The target is an SsgA family sporulation/cell division regulator from Streptomyces: MRSLSLTIHTIPEPKIRVPLKAEFHYAVADPLTVLVELRASPSDVVSWVISRDLLFDGTTEPSGLGDVRLWPSGSGTRRVMYMKLEAHGTSCLLEMDPEPLEKWLLETFALVHPGTELCDVDWHAVTAGLMSD

The starting antibody Fv, with its heavy (H:) and light (L:) chains each numbered sequentially: VH: DVQLQESGPSLVKPSQTLSLTCSVTGDLLLLGRRSWIRKFPGNRLEYMGFVSLSGDTYYNPSLKSRISITRDTSKNQYYLDLNSVTTEDTATYYCANRGLRYWGQGTLVTVSA VL: DIVLTQSPATLSVTPGNSVSLSCRASQSVDDALHWYQQKSHESPRLLIKYADELESGIPSRFSGSGSGTDFTLSINSVETEDFGMYFCQQSLNYQKTFGGGTKLEIK

A model of the two together, with the target as the first chain:
Amino acid sequence: MRSLSLTIHTIPEPKIRVPLKAEFHYAVADPLTVLVELRASPSDVVSWVISRDLLFDGTTEPSGLGDVRLWPSGSGTRRVMYMKLEAHGTSCLLEMDPEPLEKWLLETFALVHPGTELCDVDWHAVTAGLMSD
Amino acid sequence: DVQLQESGPSLVKPSQTLSLTCSVTGDLLLLGRRSWIRKFPGNRLEYMGFVSLSGDTYYNPSLKSRISITRDTSKNQYYLDLNSVTTEDTATYYCANRGLRYWGQGTLVTVSA
Amino acid sequence: DIVLTQSPATLSVTPGNSVSLSCRASQSVDDALHWYQQKSHESPRLLIKYADELESGIPSRFSGSGSGTDFTLSINSVETEDFGMYFCQQSLNYQKTFGGGTKLEIK
Repeated sequence: MRSLSLTIHTIPEPKIRVPLKAEFHYAVADPLTVLVELRASPSDVVSWVISRDLLFDGTTEPSGLGDVRLWPSGSGTRRVMYMKLEAHGTSCLLEMDPEPLEKWLLETFALVHPGTELCDVDWHAVTAGLMSD
Repeated sequence: DVQLQESGPSLVKPSQTLSLTCSVTGDLLLLGRRSWIRKFPGNRLEYMGFVSLSGDTYYNPSLKSRISITRDTSKNQYYLDLNSVTTEDTATYYCANRGLRYWGQGTLVTVSA
Repeated sequence: DIVLTQSPATLSVTPGNSVSLSCRASQSVDDALHWYQQKSHESPRLLIKYADELESGIPSRFSGSGSGTDFTLSINSVETEDFGMYFCQQSLNYQKTFGGGTKLEIK
């Protein structure tokens, strides 16, 4: 289990940036995805399960379609990453520093190397479970 | 350091499938999107598409019915297949990685009877 | 597709002089515009990313500017190794496109 905590910003309107805490969680048992918890207050948390690959690609180029979209943007001396999340007819735009996230994702790739995420799955056990239904 | 190398036939007949391999050395380049780009005579560059680490693909709409990009992470390789080629597919083909920061040396493929 | 139009097509310059190369997009690409150099028999080399970020290892005589639809690559005091082709490339979405190129040649 690896976790990253960042202060990021939501952009409810073009000139308004509101800080919130984002926590990223990676577990070897769920090797393809990252749990993203967005905390507006101690009791007000929204969770998203997002592809590790999609997050990593989004640190350097546009990534995702539909409900989760990421793209880097920047001018001057610092590039940011935008993340747009859509659910149930609403949307949320987030702005964050891609560098801490990129570094953290590289640490998760050291735990489970890209392209090997399913190599240790016991397919006999999975097949037996499905057939018992 | 970190290298990409294209390989495959330099001559393909019309109506056949053009098949190329990109071999990757260096662990960092296994991370991110695996792209193919071609350069036509006259210096026009065309982005052909990518395959991601998880196997998701994107193809240039102008090629969508003819193109397939795949990967084999166990061999650190990814592949381009372009079906039903014509002389208009004659170009230098490049593999590129990670937002097109890293490029192979390119391989010229001529489509001729 | 987003069309990138580069001008001039050919630019002749005496070494030591400074030049500017233009790239115009058919629609806004925000800052998702990158510059590459390609010399004869070589693969493209990234010079500038995201309009104005100099790539590591690229000489500081190269600089980029612009946003939206109009972008410029500048080379201060052109050196003999700078001659070759220059391409702009946009990455606003998955369908990346390239400009037609500017050939920088000795006057």

All complexes described here are computer models, and the binding outcomes drawn from them are predictions rather than measurements.

## Variant 1: CDR-H2 and CDR-L3

H:Ser54Ile/L:Tyr94Asp is computed to be strongly unfavorable relative to the starting design, our first template. H:Ser54 hydrogen-bonds to target Asp53 through both side chain and backbone, while L:Tyr94 bonds to the backbone of target Gly64. Isoleucine has no hydroxyl and aspartate lacks tyrosine's reach, so either change could be responsible. The variant cannot be placed reliably on the target.

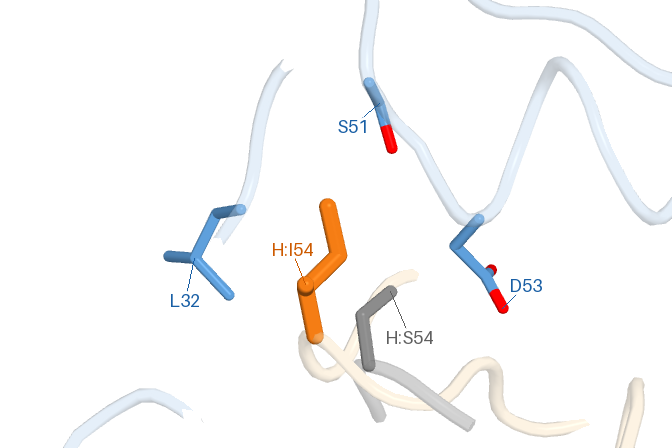
H:Ser54Ile near target Leu32, Ser51 and Asp53, with the old side chain gray, the new one orange and target residues blue. The close-ups each come from a single predicted structure, whose polar contacts are dashed; the text counts only contacts that most of the models share.

## Variant 2: threonine in CDR-H2

H:Ser52Thr is computed to be unfavorable. The serine hydrogen-bonds to Asp53 on a target helix, whereas threonine only grazes Asp53 and Asp57. H:Leu31 also loses its packing against target Phe56, Phe109 and Pro114, suggesting that the extra methyl group disturbs how the neighboring loop sits.

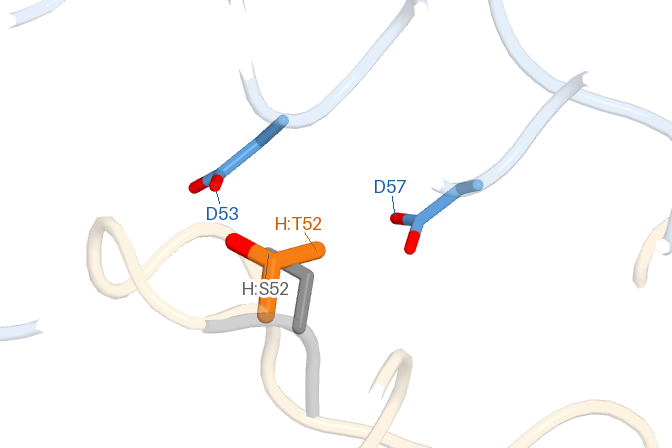
H:Ser52Thr beside target Asp53 and Asp57.

## Variant 3: arginine in CDR-L3

For L:Ser91Arg, the computed effect is strongly unfavorable. The serine makes only glancing contact with target Pro62, and no dependable pose emerges with arginine. Lost contacts explain little here; more likely, a long, charged side chain does not fit the available space.

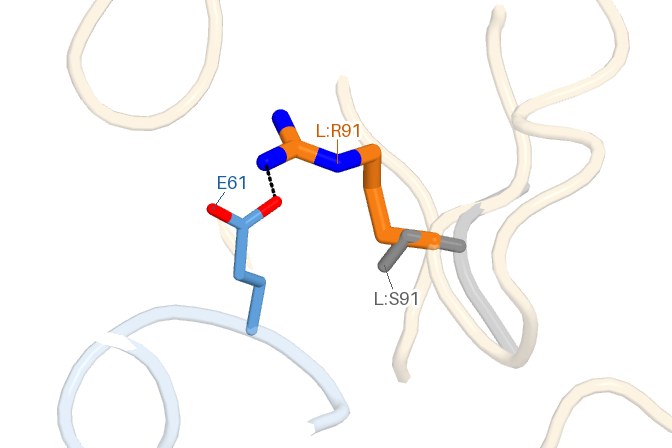
L:Ser91Arg with target Glu61.

## Variant 4: aspartate in CDR-L2

L:Tyr50Asp is also computed to be highly unfavorable. The tyrosine lies against Pro72 and Arg79 in the target's strands and hydrogen-bonds to the backbone of target Thr60. The variant's binding mode is uncertain, but a short carboxylate probably cannot supply both the ring's packing surface and the hydroxyl's reach.

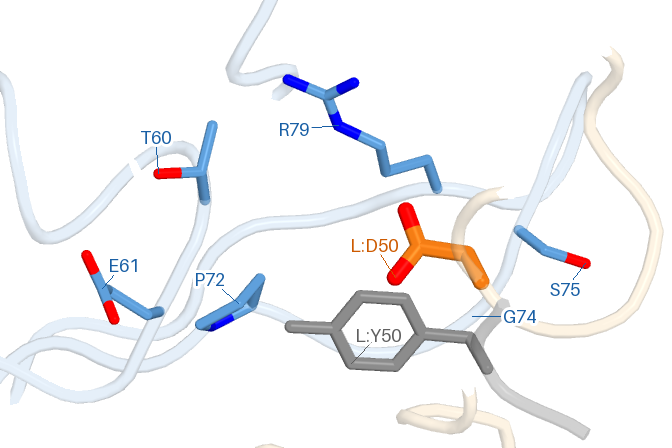
L:Tyr50Asp among target Thr60, Pro72 and Arg79.

## Variant 5: glycine and phenylalanine

Together, H:Ser52Gly/L:Tyr94Phe are computed to be strongly unfavorable, leaving the starting design as the template. Each change removes a hydroxyl from a residue that forms a hydrogen bond, to target Asp53 and the target Gly64 backbone respectively. Glycine may also loosen CDR-H2. With paired changes and no trustworthy pose, these effects cannot be separated.

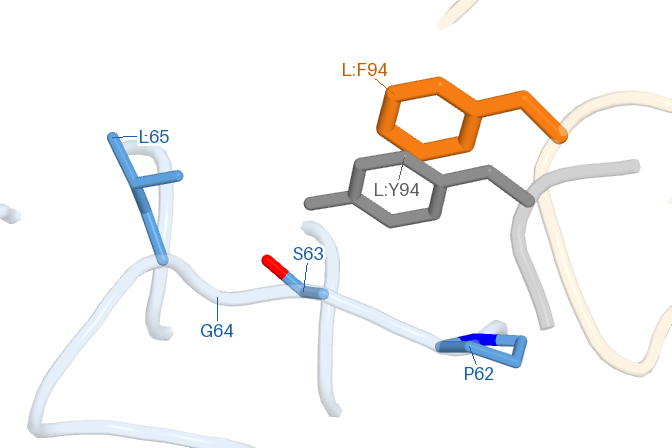
L:Tyr94Phe alongside target Pro62, Ser63, Gly64 and Leu65.

## Variant 6: CDR-H1 and CDR-L2

H:Leu30Ile/L:Glu53Gln is computed to be favorable and becomes the template. Neither side chain at H:30 touches the target consistently. At L:53, glutamate's salt bridge to target Arg79 gives way to glutamine packing against target Gly76. L:Asp31 gains a hydrogen bond to target Ser73 but stops packing against Gly74, and packing is also lost between L:Tyr50 and target Arg79 and between H:Thr73 and target Gly115.

A neutral amide may suit this serine- and glycine-rich stretch well enough to outweigh an exposed salt bridge. An indirect contribution from the isoleucine is also possible.

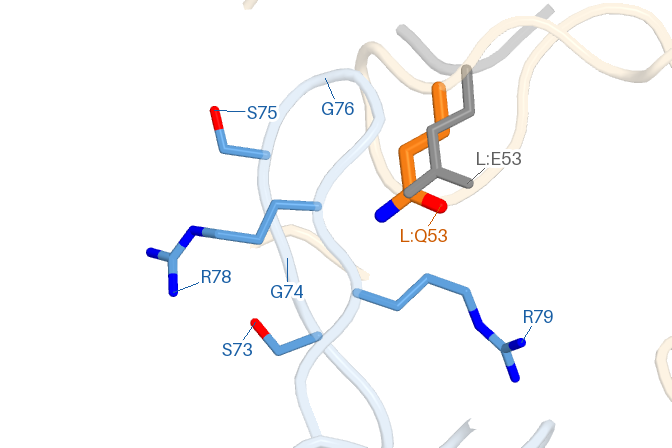
L:Glu53Gln near target Ser73, Gly76 and Arg79.

## Variant 7: lysine in CDR-H1

The change H:Leu29Lys is computed to be favorable and joins the template. Leucine has no persistent target contact, while lysine rests against target Phe109. Its long methylene chain and terminal positive charge both suit an aromatic ring, which may explain the gain. There is some rearrangement: H:Leu31 gives up target Phe56 and Phe109, and framework H:Thr73 regains target Gly115.

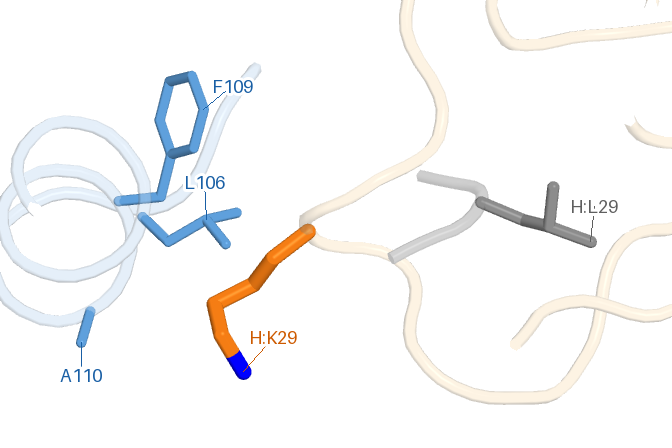
H:Leu29Lys near target Leu106, Phe109 and Ala110, with the old binder superimposed on the new pose.

## Variant 8: revisiting H:52

On the updated template, H:Ser52Thr is computed to be strongly unfavorable and is not kept. By now the serine only brushes target Asp53 and Asp57, and threonine does the same. The contacts do not account for the penalty.

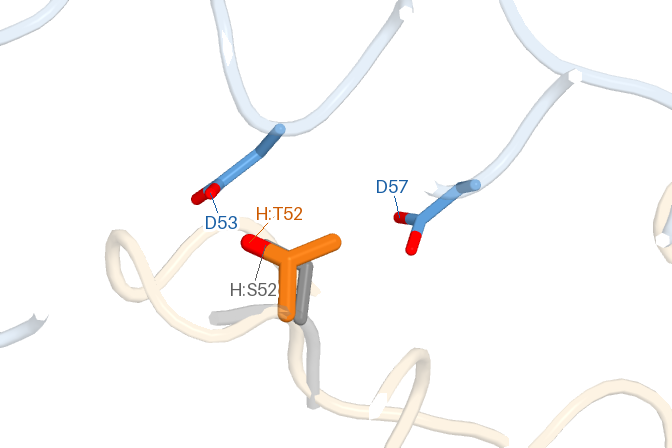
H:Ser52Thr next to target Asp53 and Asp57.

## Variant 9: CDR-H2, CDR-L2 and CDR-L3

H:Ser54Asn/L:Tyr50Ile/L:Asp52Glu/L:Leu92Tyr gives a strongly unfavorable computed result. Asparagine at H:54 loses the hydrogen bonds to target Asp53. Isoleucine at L:50 packs against target Pro72 and Ser73 but has no hydroxyl for the Thr60 backbone. Glutamate at L:52 keeps the bond to the target Gly76 backbone and still touches Ser75, though it no longer hydrogen-bonds to that serine. Either residue at L:92 merely skims target Pro62.

The accumulated loss of hydrogen bonds is a plausible cause, although no single change is isolated.

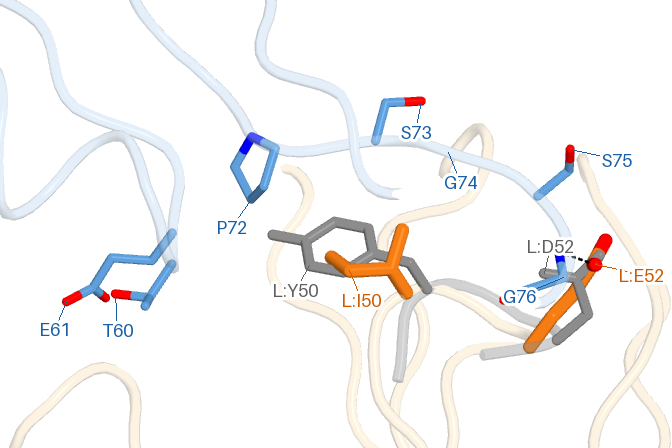
L:Tyr50Ile/L:Asp52Glu with target Thr60, Pro72, Ser73, Ser75 and Gly76.

## Variant 10: leucine and aspartate

H:Lys29Leu/L:Gln53Asp is computed to be unfavorable. Leucine loses the contact with target Phe109, and H:Leu31 returns to Phe56 and Phe109, reversing the exchange in variant 7. In the template, L:Gln53 hydrogen-bonds to the backbone of target Ser73; aspartate instead lies against Ser75. Its neighbor L:Asp52 loses its packing against target Ser75 and its bond to Gly76, perhaps because adjacent carboxylates repel. H:Arg98 also loses its bond to the target Phe56 backbone.

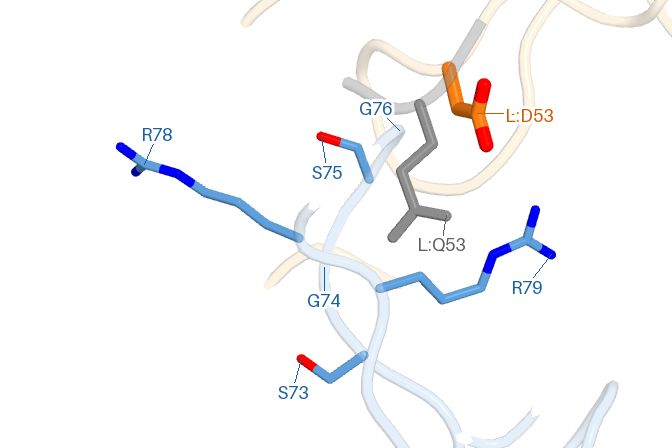
L:Gln53Asp near target Ser73, Ser75 and Gly76.

## Variant 11: a pair in CDR-H1

The computed outcome for H:Lys29Asn/H:Arg33Thr is very unfavorable. H:Arg33 normally forms salt bridges with target Asp57 and Glu61 and hydrogen-bonds to the Pro62 backbone. Threonine has neither the charge nor the length to span this acidic patch. That seems the likelier problem, but the lysine against target Phe109 is removed too, and the variant has no reliable pose to inspect.

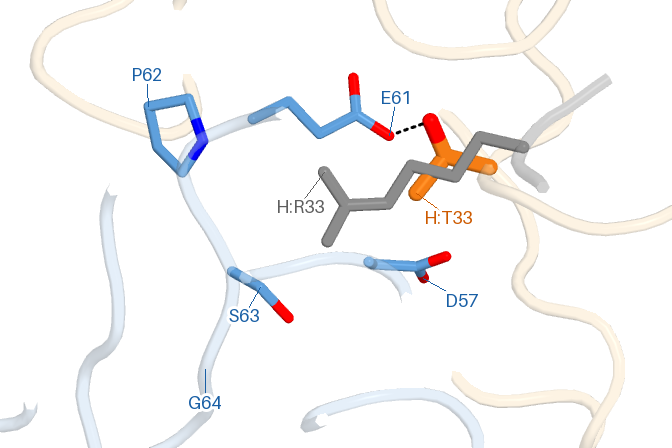
H:Arg33Thr with target Asp57, Glu61 and Pro62.

## Variant 12: serine and glutamate

H:Lys29Ser/L:Gln53Glu is computed to be unfavorable. Serine gives up target Phe109 and scarcely reaches Leu106. Glutamate loses the bond to the target Ser73 backbone without recovering its original salt bridge, only brushing Ser75 and Arg79. The L:Asp52 bond to target Ser75 and the L:Tyr94 packing against target Leu65 also disappear. New packing by H:Leu28 against target Ala110, and by H:Leu31 against target Phe56 and Phe109, apparently does not compensate.

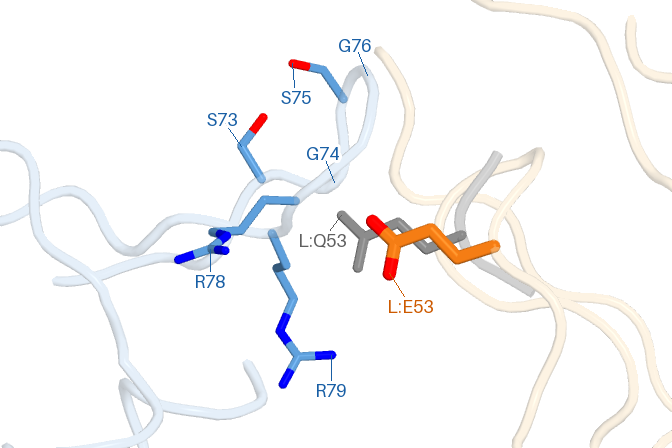
L:Gln53Glu beside target Ser73, Ser75 and Arg79.

## Variant 13: across the heavy-chain loops

Combining H:Lys29Ser/H:Gly32Arg/H:Leu53Glu/H:Arg98Lys is computed to be strongly unfavorable, so variant 7 remains the template. Without a dependable new pose, the old contacts are the only guide. H:Arg98 lies against target Phe56 and Thr60, hydrogen-bonds to Thr59, Thr60 and the Phe56 backbone, and forms a salt bridge with Glu102. Lysine keeps the charge but probably cannot reproduce that network.

Meanwhile, glutamate at H:53 replaces a leucine packed against target Asp53 and Pro114, risking charge repulsion. Arginine at H:32 adds bulk near target Phe56 and Asp57, and H:29 loses its long side chain. Any of these could contribute.

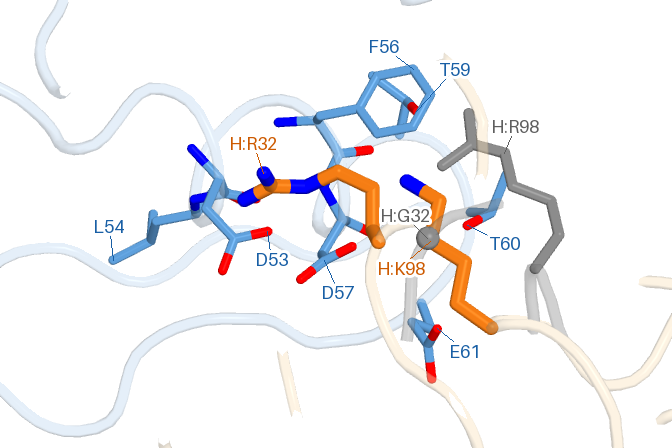
H:Arg98Lys/H:Gly32Arg near target Phe56, Asp57, Thr59 and Thr60, with the variant superimposed on the earlier design's pose.

## Variant 14: another heavy-chain combination

H:Arg34Ile/H:Ser52Thr/H:Leu53Val/H:Arg101Ala is computed to be favorable, and all its changes are kept. Valine retains target Pro114 but no longer packs against Asp53, while H:52 stays in marginal contact with target Asp53 and Asp57. Neither H:34 in CDR-H1 nor H:101 in CDR-H3 engages the target steadily, before or after. The H:Arg33 backbone gains a hydrogen bond to target Asp57, while H:Arg98 and L:Tyr50 lose theirs to target Thr60.

These contacts do not clearly explain the gain, and replacing the arginines may act indirectly through loop shape or charge. H:Ser52Thr, unfavorable alone on both earlier occasions, may be tolerated in this setting or simply outweighed.

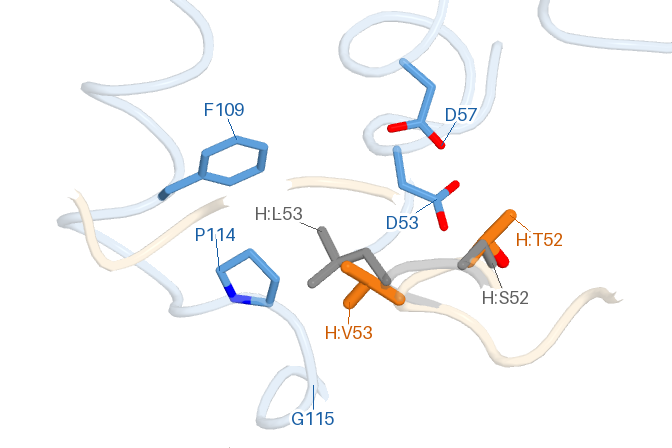
H:Leu53Val/H:Ser52Thr with target Asp53, Asp57 and Pro114.

## What the predictions favor

Variant 14 is the best design overall, computed to be far more favorable than the start. It carries H:Leu29Lys/H:Leu30Ile/H:Arg34Ile/H:Ser52Thr/H:Leu53Val/H:Arg101Ala/L:Glu53Gln, and its interface is modelled with confidence.

Its sequence is: VH: DVQLQESGPSLVKPSQTLSLTCSVTGDLKILGRISWIRKFPGNRLEYMGFVTVSGDTYYNPSLKSRISITRDTSKNQYYLDLNSVTTEDTATYYCANRGLAYWGQGTLVTVSA VL: DIVLTQSPATLSVTPGNSVSLSCRASQSVDDALHWYQQKSHESPRLLIKYADQLESGIPSRFSGSGSGTDFTLSINSVETEDFGMYFCQQSLNYQKTFGGGTKLEIK

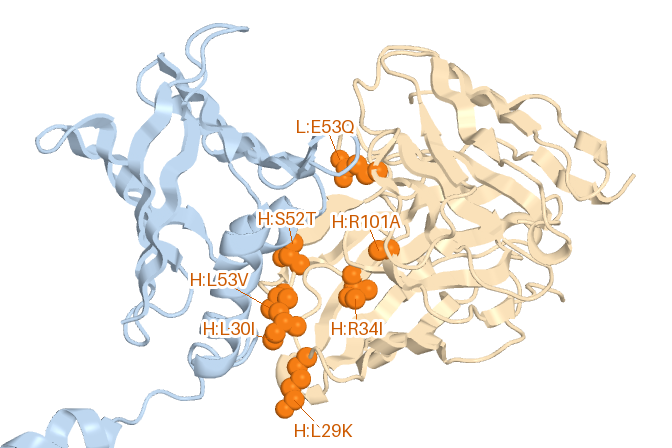
The whole final complex, with the target pale blue, the binder pale orange and side chains that differ from the start as orange spheres.

Against the target's acidic helices and adjoining loop, the predictions favor long, basic side chains: H:Arg33 for Asp57 and Glu61, H:Arg98 for Glu102 and the surface around Phe56, and L:Lys96 for Glu61. Target Asp53 is suited by the small hydroxyl side chain of H:Ser54, and target Pro114 by an aliphatic residue at H:53.

On the light chain, they favor tyrosines at L:50, against target Pro72, and L:94, against target Gly64 and Leu65. The target's Ser73 to Gly76 stretch takes hydrogen bonds from L:Asp31, L:Asp52 and neutral L:Gln53. At the heavy chain's edge, lysine is preferred to leucine at H:29, although its contact with target Phe109 is not a feature of the final model.

The predictions argue against arginine at L:91, aspartate at L:50 and threonine introduced alone at H:52. Less directly, because the evidence comes from combined changes, they also discourage enlarging H:Ser54, placing an acid at L:53, and replacing H:Arg33 or H:Arg98.